Interviewer: The binder covers a patch of short helical stretches and loops, where leucines and other nonpolar residues lie among histidines and charged side chains. The patch belongs to a bacterial protein annotated as pancreas/duodenum homeobox protein 1.

The target sequence is: MISINRLSEIFSKNTLNKIFPPDRTDLFFEALLGDASEGAYDLRLLFQGADKNVLHFAFELQERPGHCLVCSLTYGLPHVFSKHPIINVDGIVNQIKEKIGENIKVTSWSLERTIQQTKNIHIIPLTITLDQPIGT

The starting design, a 76-residue minibinder, is: GPYKEELWILIEALLIQIRFDLRRRRVSRRLRREVEDFLREAQRLLDEDPGGVPDRRAEEILETLRQFLRRVKASN

Predicted complex (target, then binder):
Amino acid sequence: MISINRLSEIFSKNTLNKIFPPDRTDLFFEALLGDASEGAYDLRLLFQGADKNVLHFAFELQERPGHCLVCSLTYGLPHVFSKHPIINVDGIVNQIKEKIGENIKVTSWSLERTIQQTKNIHIIPLTITLDQPIGT
Amino acid sequence: GPYKEELWILIEALLIQIRFDLRRRRVSRRLRREVEDFLREAQRLLDEDPGGVPDRRAEEILETLRQFLRRVKASN
């Protein structure tokens, strides 16, 4: 049984950057806008913790200098991200599952509604439901 | 295949973004009407049968939406 402390060690910043490389952001904007330099934010994957049988991750949208994050509609992004081959949430969840190890299965995942943490930072929560609870 | 689904995901993303920008920006009546008419048609295709739209047509819609977004963002 995996403890919360071990999950924090497994899902380090370096591990998350391998699962979702931050430079994938420019690929996303090139596909969406035709020009990556028009993108208003940088993306990265965060691990926020676990509770019972749920893992809490998030996409952090950090405003780029000279751009306007609020002017970029991020509240529609959960729908877009859930389907988008460059973001590839299914691939992210599969890599997370592999890090947790065998005998634990992912039953579902979802992207939740975008949260504005500051005017320069928005968060899109990614919840992953397991078939077993996380040990304390 | 996967390319067609990717085009329509991008089209949907742009439809959402352009509608948001239209509400926030001061866009001329002529540009607003032109954009809204195009958004309505693109949305209809997305809702009814995107798979029945030839890839070249979908690519043209995507590029047109990119251009509209740039014009709307250039407005105050």

How do the two fit together?

Designer: The binder's first helix runs from the target's P85, H84 and K83, past H79, V80, A31 and L32, to C71, S72 and L73. From its third helix, R66 and R70 hydrogen-bond to the target's backbone between A31 and L33, and R70 forms a salt bridge with E38. All the structures and binding effects here are computed rather than measured, so they may be mistaken.

Interviewer: Each mutation is made in the incumbent, the best design so far, and compared with it. What does E12D do?

Designer: Predicted affinity stays about the same, and the starting design remains the incumbent. E12, in the first helix, hydrogen-bonds to the target's H79 and forms a salt bridge with K83. Aspartate keeps the charge on a shorter arm, but the complex is too uncertain to show whether those contacts survive.

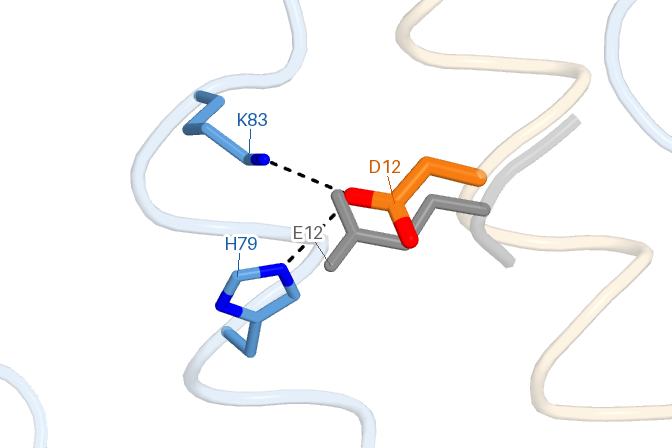
E12D beside the target's H79 and K83, with the old side chain in gray, the new one in orange and target residues in blue. The close-ups each come from a single predicted structure, whose polar contacts are dashed; only those that persist from model to model count as bonds in the text.

Interviewer: And I9L, in the same helix?

Designer: The modelled interaction gets stronger, making this the new incumbent. Leucine rests against the target's K83 and H84, as isoleucine does. The binder's E6 gains contact with H84, while E12 loses its salt bridge to K83. Leucine branches farther from the backbone and generally suits helices better, which may help it settle here.

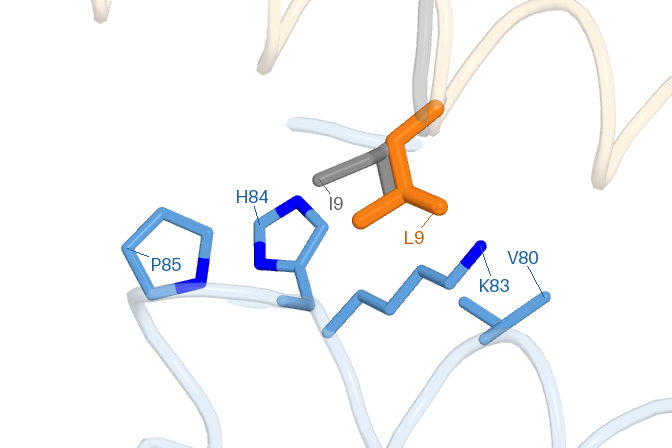
I9L with the target's V80, K83, H84 and P85.

Interviewer: What happens with R66K, in the third helix?

Designer: It is predicted to bind far more weakly. Arginine hydrogen-bonds to the backbone of the target's A31 and L32 and lies against L33 and G34. The lysine design has no reliable placement. Lysine keeps the positive charge, but its single amino group probably cannot bridge backbone carbonyls as arginine's broad guanidinium group does.

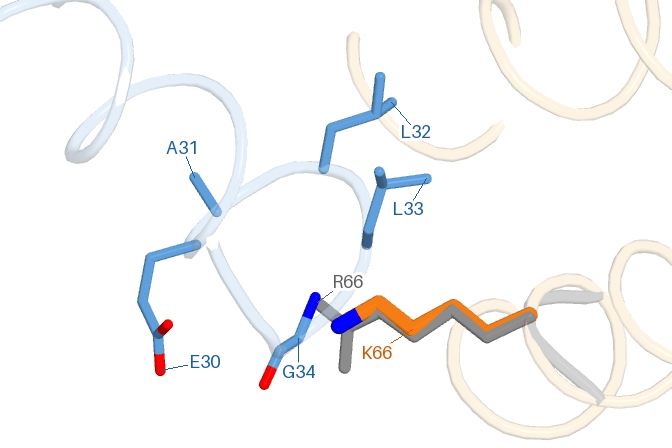
R66K laid onto the earlier design's pose, with the target's E30 through G34.

Interviewer: How about L62N, one turn earlier?

Designer: Predicted affinity decreases sharply, and the binding arrangement becomes uncertain. L62 only grazes the target's A31 and L32, so its direct contacts hardly explain the drop. The leucine may support the binder's own helical packing, which a small polar side chain would do poorly.

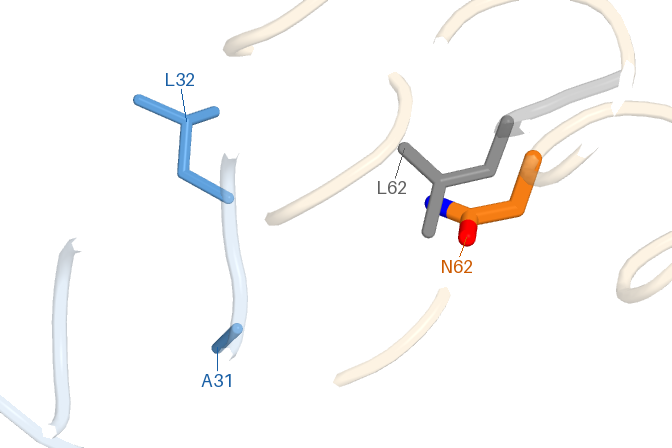
L62N near the target's A31 and L32.

Interviewer: Back in the first helix, what about L14F?

Designer: The modelled interaction gets much weaker. L14 makes a nonpolar contact with the target's L32, whereas the phenylalanine design cannot be positioned with confidence. Both side chains are hydrophobic, so the likely problem is that a larger, rigid ring does not fit the space.

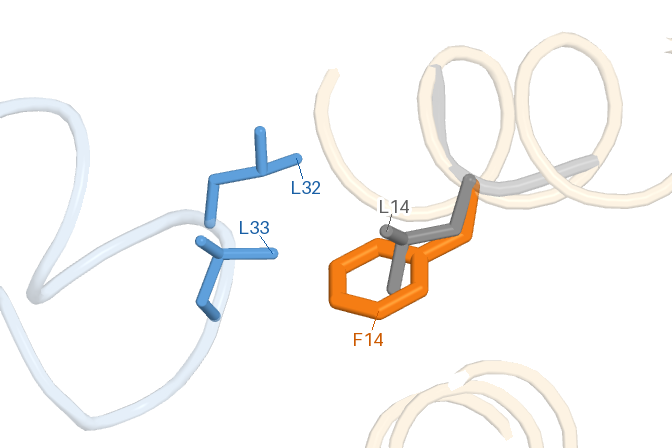
L14F laid onto the earlier design's pose, with the target's L32 and L33.

Interviewer: What does R66E give?

Designer: A large decrease in predicted affinity, with no dependable model of the complex. Arginine donates hydrogen bonds to the backbone of the target's A31 and L32. Glutamate cannot, and it would presumably point a negative charge at carbonyl oxygens that are already partly negative.

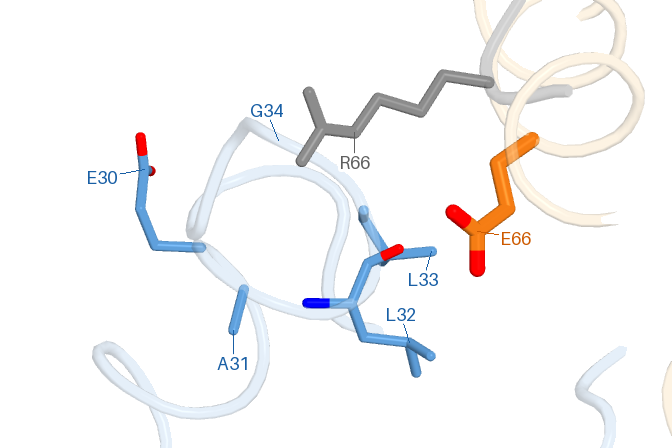
R66E with the target's E30 through G34.

Interviewer: And R66N?

Designer: This design is also predicted to bind far more weakly, and its position on the target is unresolved. Asparagine can donate hydrogen bonds, but it is neutral and much shorter. It probably neither reaches the target's A31 and L32 backbone nor replaces arginine's contact with L33 and G34.

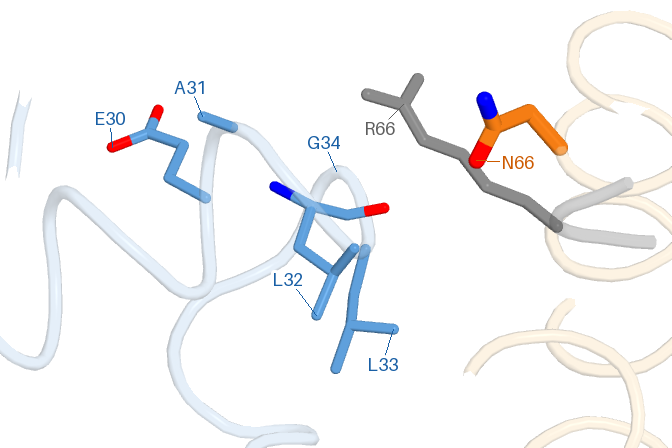
R66N with the target's E30 through G34.

Interviewer: How does R66Y compare?

Designer: With tyrosine the modelled interaction gets much weaker, and no trustworthy arrangement emerges. It has length and a hydroxyl, but one donor on a stiff ring seems a poor substitute for arginine's hold on the target's backbone.

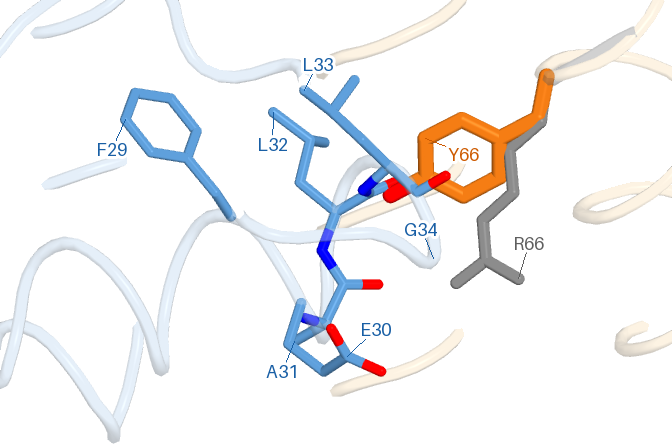
R66Y laid onto the earlier design's pose, with the target's F29 through G34.

Interviewer: What about D21E, toward the end of the first helix?

Designer: Predicted affinity decreases. D21 makes only marginal contact with the target's C71, and the glutamate design yields no clear binding geometry. The extra carbon might bring the negative charge too near the target's backbone, though the contacts do not establish that.

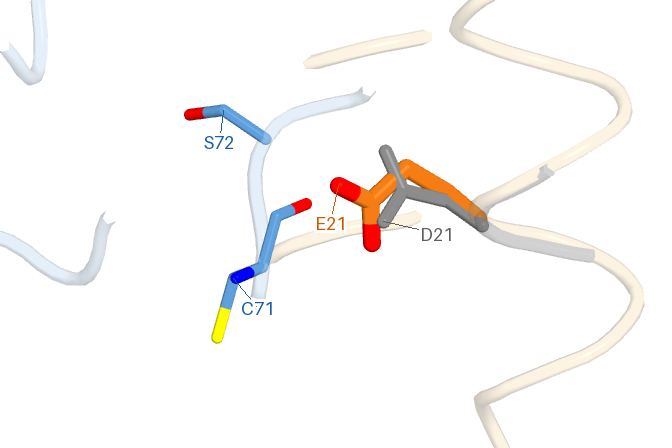
D21E near the target's C71 and S72.

Interviewer: What comes of L10I, earlier in that helix?

Designer: It is predicted to bind more weakly. Leucine touches the target's A31, L32 and H84, while isoleucine keeps only A31, and the binder shifts. Its L9 trades K83 and H84 for P85, and E6 loses H84. E12 regains the K83 salt bridge and I16 meets V80, but these evidently do not compensate. Branching next to the backbone may be awkward here.

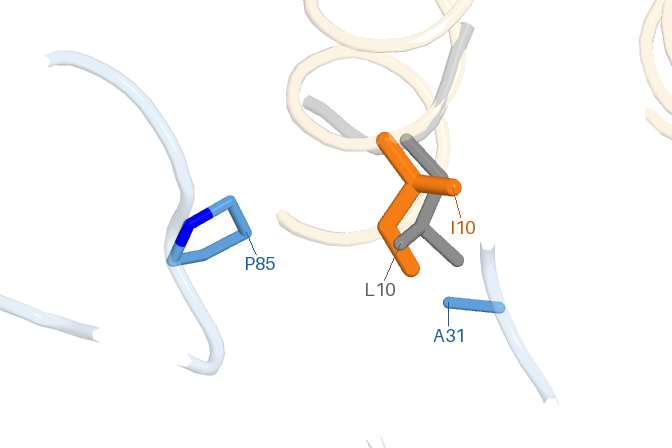
L10I with the old binder laid onto the new pose, showing the target's A31 and P85.

Interviewer: And L9M?

Designer: The modelled interaction gets weaker, and the binder's placement is in doubt. Leucine sits against the target's K83 and H84. Since it outperforms both isoleucine and the more flexible methionine, its particular shape seems to matter beyond simple hydrophobicity.

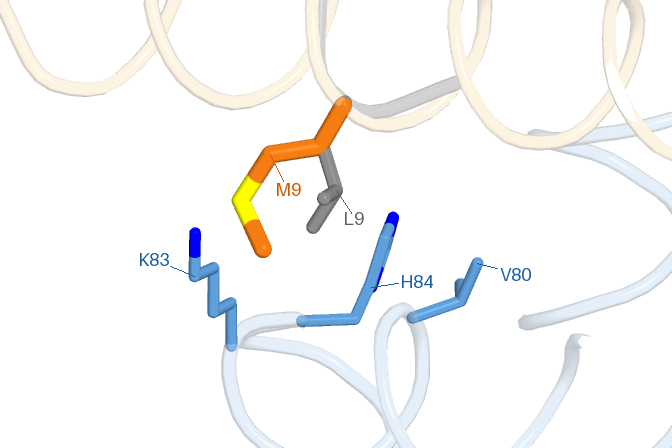
L9M laid onto the earlier design's pose, with the target's V80, K83 and H84.

Interviewer: What does R25Y do, in the loop after the first helix?

Designer: Predicted affinity decreases. Arginine and tyrosine each just brush the target's C71, and the binder's neighbouring R24 gains contact with it. Those contacts do not account for the loss.

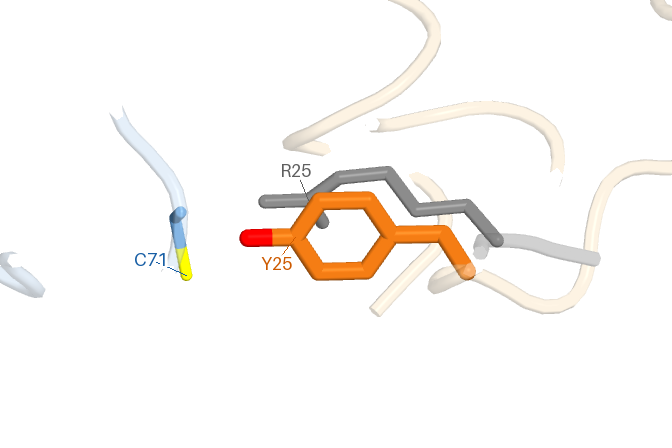
R25Y near the target's C71.

Interviewer: What happens with R66F?

Designer: The design is predicted to bind much more weakly, with no credible docked structure. Phenylalanine could in principle lie against the target's L33, but its ring cannot donate arginine's hydrogen bonds to A31 and L32. Taken together, the substitutions here suggest that reach, charge and donor geometry are needed in combination.

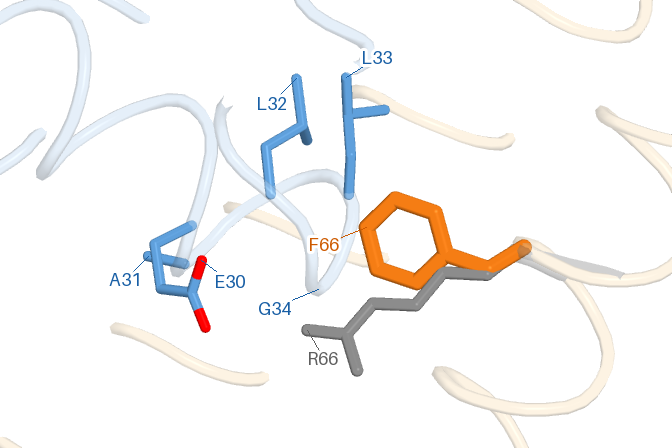
R66F laid onto the earlier design's pose, with the target's E30 through G34.

Interviewer: How does L10N fare?

Designer: Predicted affinity increases greatly, and this design, carrying I9L too, becomes the incumbent. Leucine simply rests against the target's A31, L32 and H84. Asparagine keeps the L32 contact and hydrogen-bonds to both the A31 backbone and H84. Its amide, similar in size to leucine's branched end, appears to satisfy polar groups that leucine and isoleucine cannot.

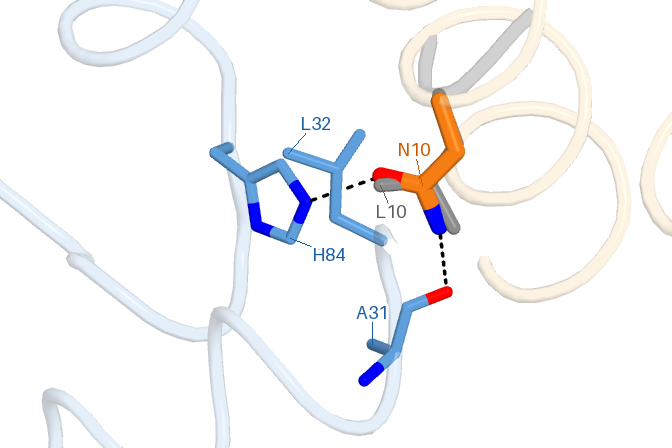
L10N with the target's A31, L32 and H84.

Interviewer: And A13G, one turn along?

Designer: The modelled interaction gets weaker. Alanine and glycine both make only faint contact with the target's L32 and V80. The binder's N10 now also leans on A31, but Q17 loses the hydrogen bond it makes to the C71 backbone in the incumbent. Glycine tends to loosen helices, which could explain a change a turn away.

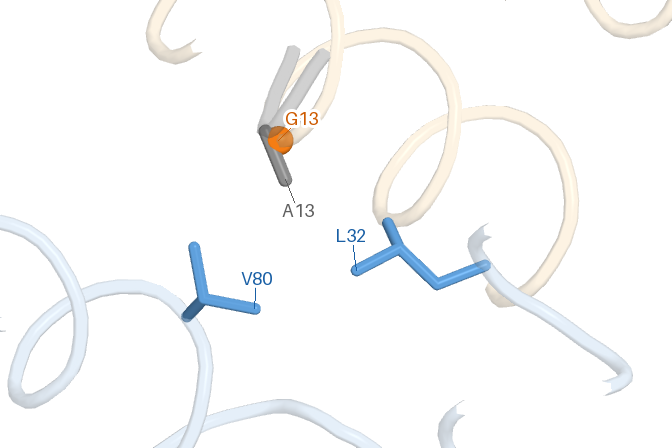
A13G near the target's L32 and V80.

Interviewer: What about D21Q?

Designer: Predicted affinity is essentially unchanged, so the incumbent stays. Where aspartate scarcely reaches the target's C71, glutamine hydrogen-bonds to its backbone. However, the binder's Q17 gives up its own bond there, so the exchange may cancel out. Glutamine's neutral amide could also be why it is tolerated where the similarly long glutamate is not.

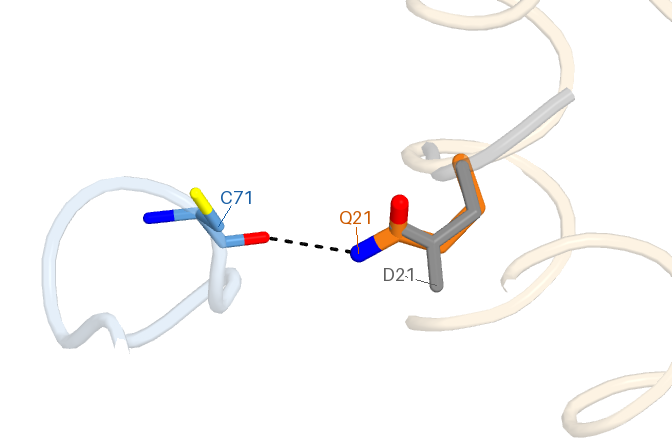
D21Q beside the target's C71.

Interviewer: What does F20H do, next door?

Designer: The modelled interaction is about as strong as before, and the mutation is not kept. Phenylalanine lies against the target's C71 and L73, while histidine retains only L73. A smaller, more polar ring seems to suffice, suggesting that this contact with C71 adds little.

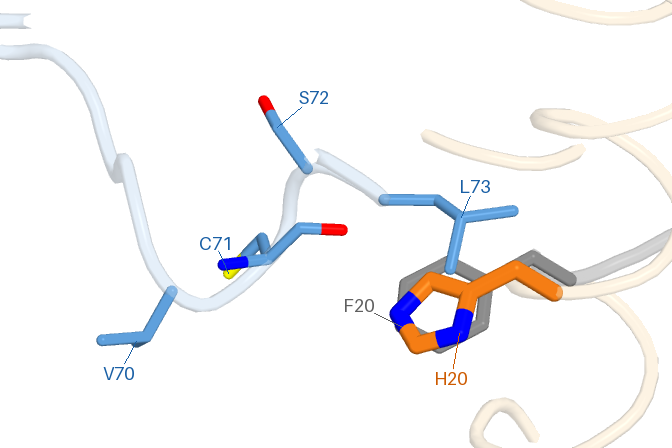
F20H with the target's V70, C71, S72 and L73.

Interviewer: And I16R, in the middle of that helix?

Designer: It is predicted to bind more tightly and becomes the incumbent. Isoleucine touches the target's L73, whereas arginine lies against H79. No new hydrogen bond or salt bridge appears, so the benefit may come from laying a long side chain and flat guanidinium group alongside the histidine.

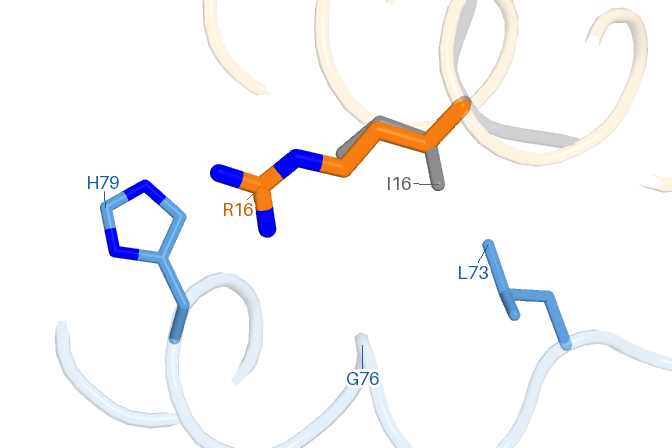
I16R with the target's L73, G76 and H79.

Interviewer: Which design is best overall?

Designer: The one combining I9L, L10N and I16R. It is predicted to bind far more tightly than the starting design, and its interface is modelled with confidence.

Its sequence is: GPYKEELWLNIEALLRQIRFDLRRRRVSRRLRREVEDFLREAQRLLDEDPGGVPDRRAEEILETLRQFLRRVKASN

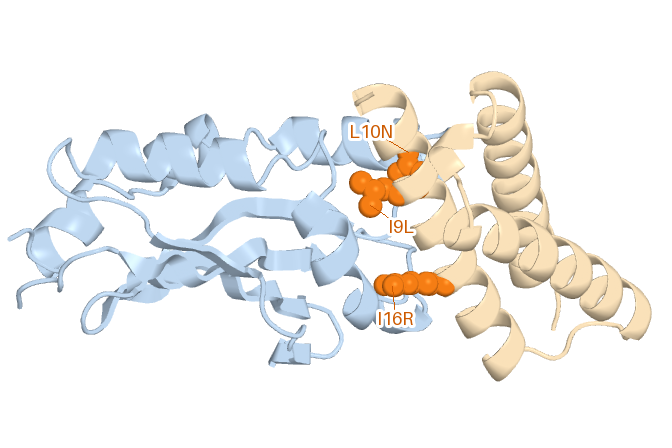
The final complex, with the target in pale blue, the binder in pale orange and side chains that differ from the start as orange spheres.

Interviewer: So what does this target want from a binder?

Designer: The predictions favor hydrogen bonds to its exposed backbone, surrounded by closely fitted side chains. On the binder, that means arginine at 66 for the target's A31 and L32 backbone, and asparagine at 10 to link A31 with H84. They also favor leucine at 9 against K83 and H84, leucine at 14 against L32, and arginine at 16 beside H79. The binder's Q17 bonds to the C71 and L73 backbone, R70 engages L33 and E38, and E6 meets H84 and P85, though no mutation tests those three.

There is some latitude, with aspartate tolerated at binder position 12, histidine at 20 and glutamine at 21. The predictions argue against replacing R66, even with lysine, and against phenylalanine at 14, isoleucine at 10 or methionine at 9. They also disfavor glycine at 13, glutamate at 21, tyrosine at 25 and asparagine at 62, so even a residue with little direct contact should be changed with care.